# Nanobody replacements against a Brevundimonas DUF3168 domain-containing protein

Target sequence: MIDAQLELQGAINAAVRGSAVMDGLIGKRIYDQVPADETGRVPDSLFPYVSFGPMTSGDDSDGCHSLVAVSVQLDCWSRAVGWPEVKRIASALVKLLDAKIEVPGFTITIHEVERVLSTREADRRTSRVAIHLRYRLAPRA

Starting nanobody: QLQLVESGGGLVQAGGSMRLSCAASRNSDFDTMGWHRQAPGKQRELVAKIILALPKYADSVKGRFTISRDNTKNTVYLQMNSLKVEDTAVYYCAAKESETDPLYWGQGTQVTVSS

Backbone model:
Amino acid sequence: MIDAQLELQGAINAAVRGSAVMDGLIGKRIYDQVPADETGRVPDSLFPYVSFGPMTSGDDSDGCHSLVAVSVQLDCWSRAVGWPEVKRIASALVKLLDAKIEVPGFTITIHEVERVLSTREADRRTSRVAIHLRYRLAPRA
Amino acid sequence: QLQLVESGGGLVQAGGSMRLSCAASRNSDFDTMGWHRQAPGKQRELVAKIILALPKYADSVKGRFTISRDNTKNTVYLQMNSLKVEDTAVYYCAAKESETDPLYWGQGTQVTVSS
């Protein structure tokens, strides 16, 4: 099985960091491992931000093509009042990733937003939008 | 009480264009807004939806219909071009706040395409 998780994560990270729209919303705050203070808490000054959630991959090959399916979750986080900030970030992110992104060594054959889940966290001050993306990738020759 | 109010339906000649609008009655931040349609004797089917800022279309309308939304007005639009007799249906606005929430529905607006 060909695995493209690292390459896809890097491409998403680069696309977000290269977006002026995303920069205006979250700066460069996209994380694989979210910075935390010594108590394990994410400081208020870090909000808003985007983080990578679970990523899984599986073989999607047929008899003629080597293909890999990758599911990736992106989480948008905000501590502003209400939904507007976090949903604005999530909307900009899905719009950005709808365009073709360059994944080194792979061609994206399918990409889609599989589902979106908006939640208020238990602390009653943090809003989260989880975006579940599905990609189908073919290795380049 | 949340209400979705459609406008813009009516009678149009085949090949013509029509624009539908749907506004939410109160300020609500929907993850998804969209349009479904139901022709006589058929099941209600998805026409187009916007998930956050990303439009999705049924295959039968791709290239002819364009969905858009104005989040500042909680309004979704459906621009329908190159209309066919097969597009005749009641068009329903739909919205939901999150994926696990049920859809809110409008009352529907009739679109009739004559040949």

The site on this DUF3168 protein pairs a helical face, from Trp83 to Asp98, with a strand, from Val113 to Ser118. Numbering is sequential along each chain, not an antibody scheme. At the start, the binder's CDR1 gathers around target Lys87, CDR2 spans helix and strand, and CDR3 lies mainly along the strand.

All structures and binding outcomes here are computed predictions, not measurements. Each mutant is built on and compared with the reference, the best design so far.

## D31N

The predicted effect of D31N is an increase in binding. In CDR1, Asp31 forms a salt bridge with target Lys87 and a hydrogen bond to Ser118. Asn31 hydrogen-bonds to both and also rests against target Val116. A neutral amide seems to suit this partly nonpolar spot, even though two contacts elsewhere disappear. This mutant becomes the reference.

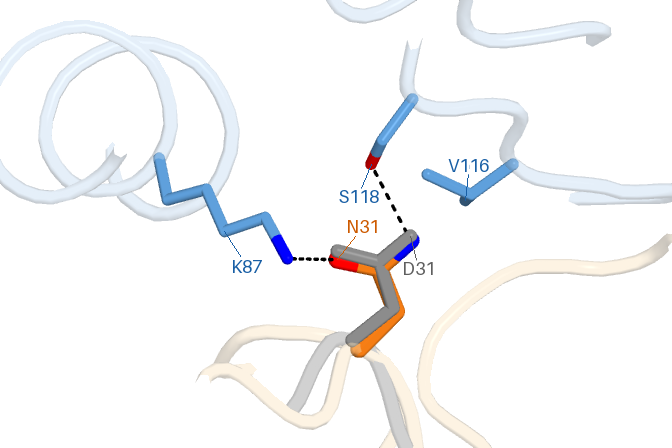
D31N beside target Lys87, Val116 and Ser118, with the old side chain gray, the new one orange and target residues blue. Only one of the repeated predictions is pictured each time, with dashes for its possible hydrogen bonds; some don't hold up in repeat predictions, and the text doesn't count them.

## T100E

For T100E, the prediction is neutral. Thr100 in CDR3 only grazes target Leu117, while the longer glutamate lies against it. The closer contact brings no evident benefit, and Thr100 stays.

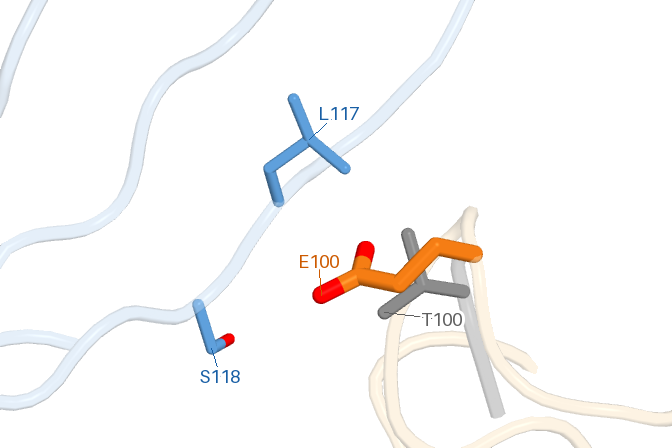
T100E near target Leu117 and Ser118.

## L54Y and P102E

Carrying L54Y and P102E, the binder is predicted to bind far more strongly than the reference. In CDR2, Leu54 touches only target Asp98, whereas Tyr54 covers Val94, Lys95 and Asp98 and hydrogen-bonds to the last. Binder position 102, in CDR3, has no lasting contact before or after.

Elsewhere, binder Asp29 trades its earlier contacts for a salt bridge with target Lys87, Asn31 gains a hydrogen bond to the target's Val116 backbone, and Ile51 reaches target Val94. The ring's broad coverage of the helix is a plausible cause, but neither replacement is tested alone. Both are carried forward.

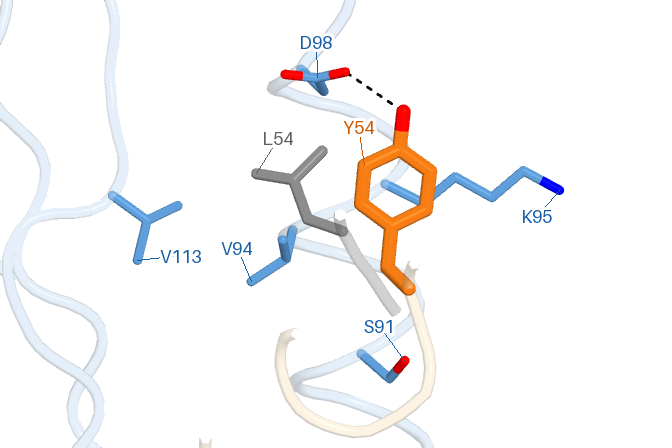
L54Y among target Val94, Lys95 and Asp98.

## L52I

Predicted binding shows essentially no change with L52I. Either side chain at this CDR2 position meets target Lys87, Ala90, Ser91 and Val116, suggesting that the patch accepts both branching patterns. Leu52 is retained.

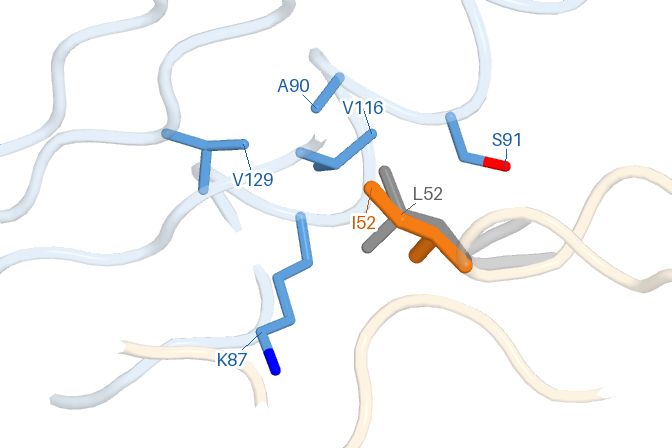
L52I beside target Lys87, Ala90, Ser91 and Val116.

## I51M and S98L

For I51M with S98L, the prediction is strongly unfavorable. In the reference, CDR2's Ile51 sits against target Val94 and Val113, and CDR3's Ser98 shares a backbone hydrogen bond with target Ser118. The mutant cannot be placed reliably, so contacts do not reveal which replacement is responsible. Neither is kept.

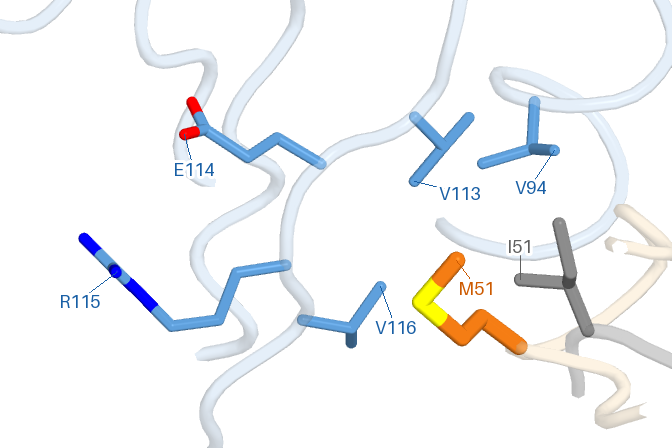
I51M near target Val94, Val113 and Val116.

## N31R and T100W

With N31R and T100W, the modelled interaction is far weaker than that of the reference. Binder Asn31 bonds to target Lys87, Val116 and Ser118, while Thr100 merely brushes target Leu117. Both new side chains are much larger and might crowd the strand, but there is no dependable pose to confirm this. Both are dropped.

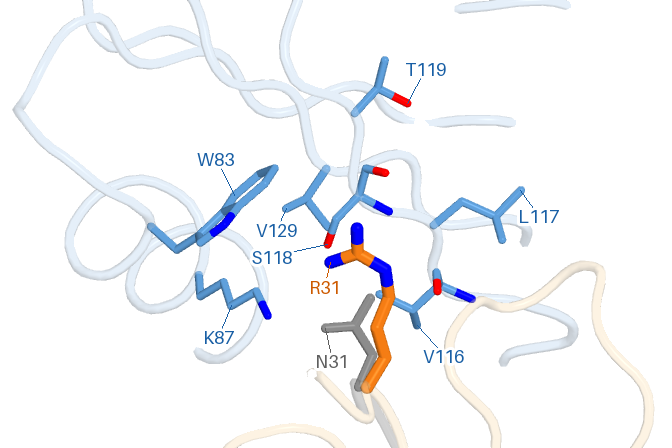
N31R laid onto the earlier design's pose, near target Lys87, Val116 and Ser118.

## N31K and L52Y

The computed effect of N31K with L52Y is a large decrease in binding. Binder Asn31 and Leu52 both contact target Lys87 and Val116. Charge repulsion from the new lysine or crowding by tyrosine could be at fault, though the mutant's placement is too uncertain to tell. The reference stands.

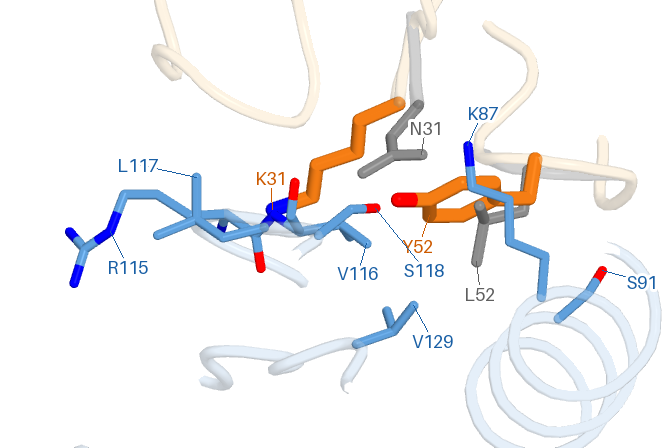
N31K and L52Y overlaid on the earlier design's pose, near target Lys87, Ser91 and Val116.

## N31S and D101Y

N31S with D101Y is predicted to be highly unfavorable. Binder Ser31 keeps the contacts with target Val116 but loses the hydrogen bonds to Lys87 and Ser118. In CDR3, Tyr101 lies against target Arg115 and Leu117, as Asp101 does, and adds a hydrogen bond to the target's Glu114 backbone. Serine may be too short, although its effect cannot be separated from tyrosine's. Neither is adopted.

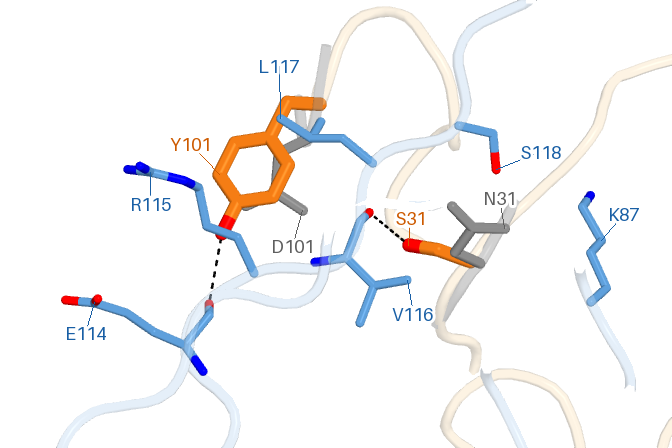
N31S and D101Y with target Lys87 and the strand from Glu114 to Ser118.

## L52I and Y54F

Carrying L52I and Y54F, the binder roughly matches the reference in predicted affinity. Binder Ile52 keeps leucine's contacts. Phe54 still covers target Val94, Lys95 and Asp98, but that aspartate loses both the hydroxyl's hydrogen bond and its packing with binder Lys56. Since L52I alone is neutral, the hydroxyl appears dispensable. The reference is unchanged.

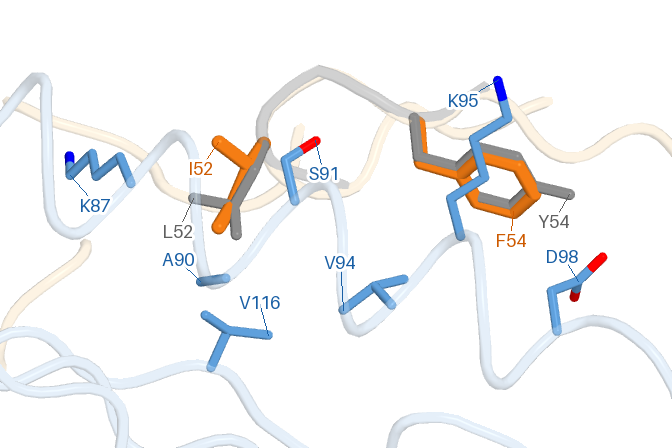
L52I and Y54F along target Lys87, Ser91, Val94, Lys95 and Asp98.

## N31K and Y54F

Predicted binding falls sharply with N31K and Y54F. No reliable pose emerges to show what becomes of binder Asn31's hydrogen bonds or Tyr54's helix contacts. Because Phe54 is tolerated in the previous mutant, Lys31 is the likelier cause, perhaps through its length or its charge beside target Lys87. The pair is discarded.

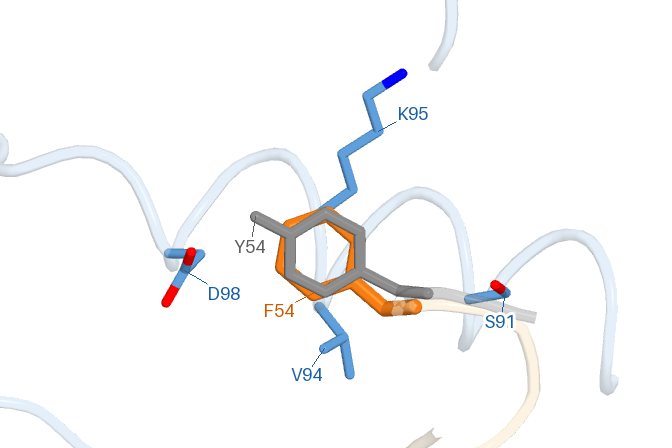
Y54F laid onto the earlier design's pose, beside target Val94, Lys95 and Asp98.

## N31T and Y54H

For N31T with Y54H, the prediction is unfavorable. Like serine, binder Thr31 holds on to target Val116 but loses Lys87 and Ser118. Binder His54 preserves tyrosine's contacts, including the hydrogen bond to target Asp98. This points toward position 31 without isolating it, and neither replacement is kept.

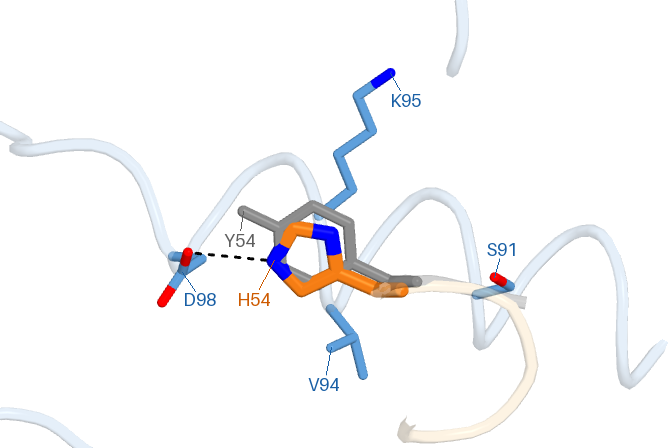
Y54H beside target Ser91, Val94, Lys95 and Asp98.

## I51F

With I51F, the binder is expected to bind more weakly than the reference. Both side chains meet target Val94 and Val113, so the contacts do not explain the loss. A rigid ring may simply fit less well there. Ile51 stays.

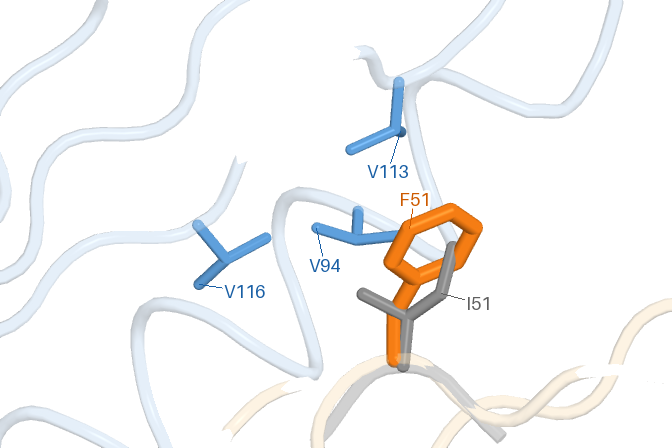
I51F near target Val94, Val113 and Val116.

## Y54K

The predicted change for Y54K is a large drop in binding. Binder Lys54 forms a salt bridge with target Asp98 and still touches Val94, but no longer covers Lys95. Binder Ile51, Leu52 and Ala53 each lose a helix contact, while Glu99 gains one with target Trp83. A charge pair apparently cannot replace a ring in seating CDR2, and Tyr54 is retained.

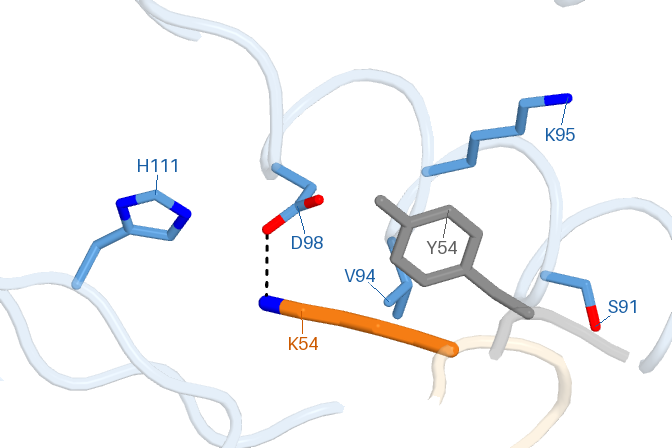
Y54K among target Val94, Lys95, Asp98 and His111.

## N31F

N31F is computed to be strongly unfavorable. Binder Phe31 rests on target Arg115 and Val116 but makes none of asparagine's hydrogen bonds. Binder Leu52, Ser98 and Asp101 also lose one contact each. Nonpolar bulk seems a poor substitute for the polar network, and Asn31 stays.

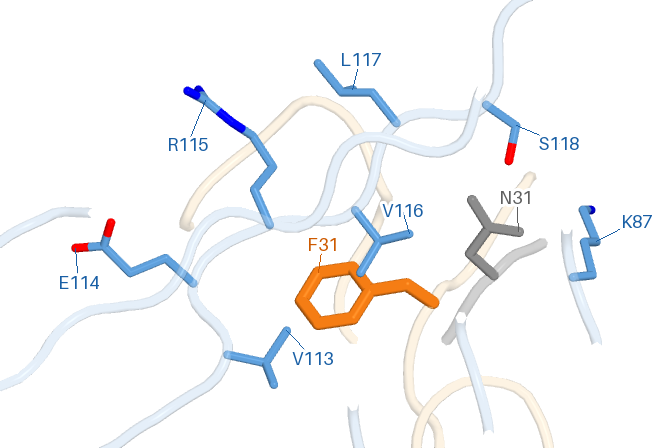
N31F with target Lys87, Arg115, Val116 and Ser118.

## D101G

Carrying D101G, the binder makes a weaker predicted interaction than the reference. Binder Asp101 lies against target Arg115 and Leu117, whereas glycine only skims Glu114 and Arg115, and the pose shifts. Binder Asn31 and Lys96 find new partners along target Glu112 to Glu114, but CDR1 loses its bonds to target Lys87 and the Val116 backbone. The aspartate may help hold the binder in register, and it is kept.

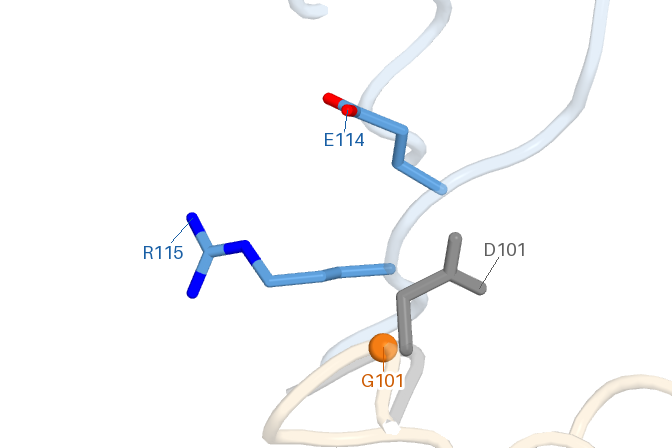
D101G near target Glu114 and Arg115, with the old binder laid onto the new pose.

## The design carrying D31N, L54Y and P102E

The best design overall is: QLQLVESGGGLVQAGGSMRLSCAASRNSDFNTMGWHRQAPGKQRELVAKIILAYPKYADSVKGRFTISRDNTKNTVYLQMNSLKVEDTAVYYCAAKESETDELYWGQGTQVTVSS

It is predicted to bind far better than the starting nanobody, and its interface is modelled with confidence.

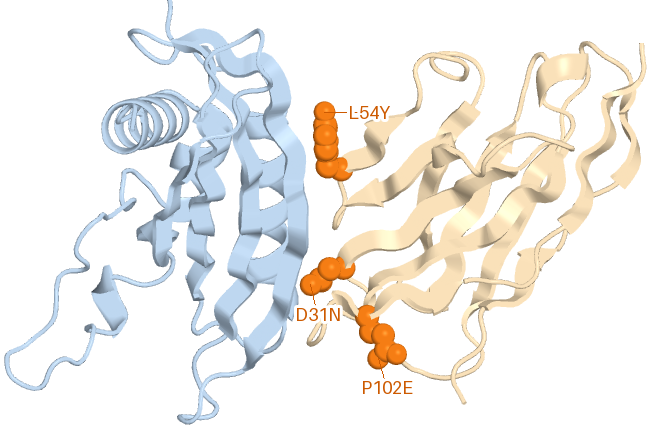
The final complex, with the target pale blue, the binder pale orange and the side chains changed by D31N, L54Y and P102E as orange spheres.

## What this target wants

The predictions favor a compact, neutral hydrogen-bonding residue at binder position 31, where asparagine links target Lys87, Val116 and Ser118. Aspartate does less well, and every mutant with a shorter, basic or aromatic residue there falls behind, though most carry a second replacement.

In CDR2, they favor a ring at position 54 over target Val94, Lys95 and Asp98, with tyrosine and phenylalanine about equal. Alongside it, binder position 51 prefers isoleucine to phenylalanine, and 52 accepts leucine or isoleucine.

Supporting contacts include salt bridges from binder Asp29 and Lys56 to target Lys87 and Asp98, and backbone hydrogen bonds from binder Ala53 and Ser98 to target Ser91 and Ser118, respectively. The predictions argue against stripping the side chain from binder Asp101, trading the ring at 54 for lysine, or giving up Asn31's hydrogen bonds for bulk.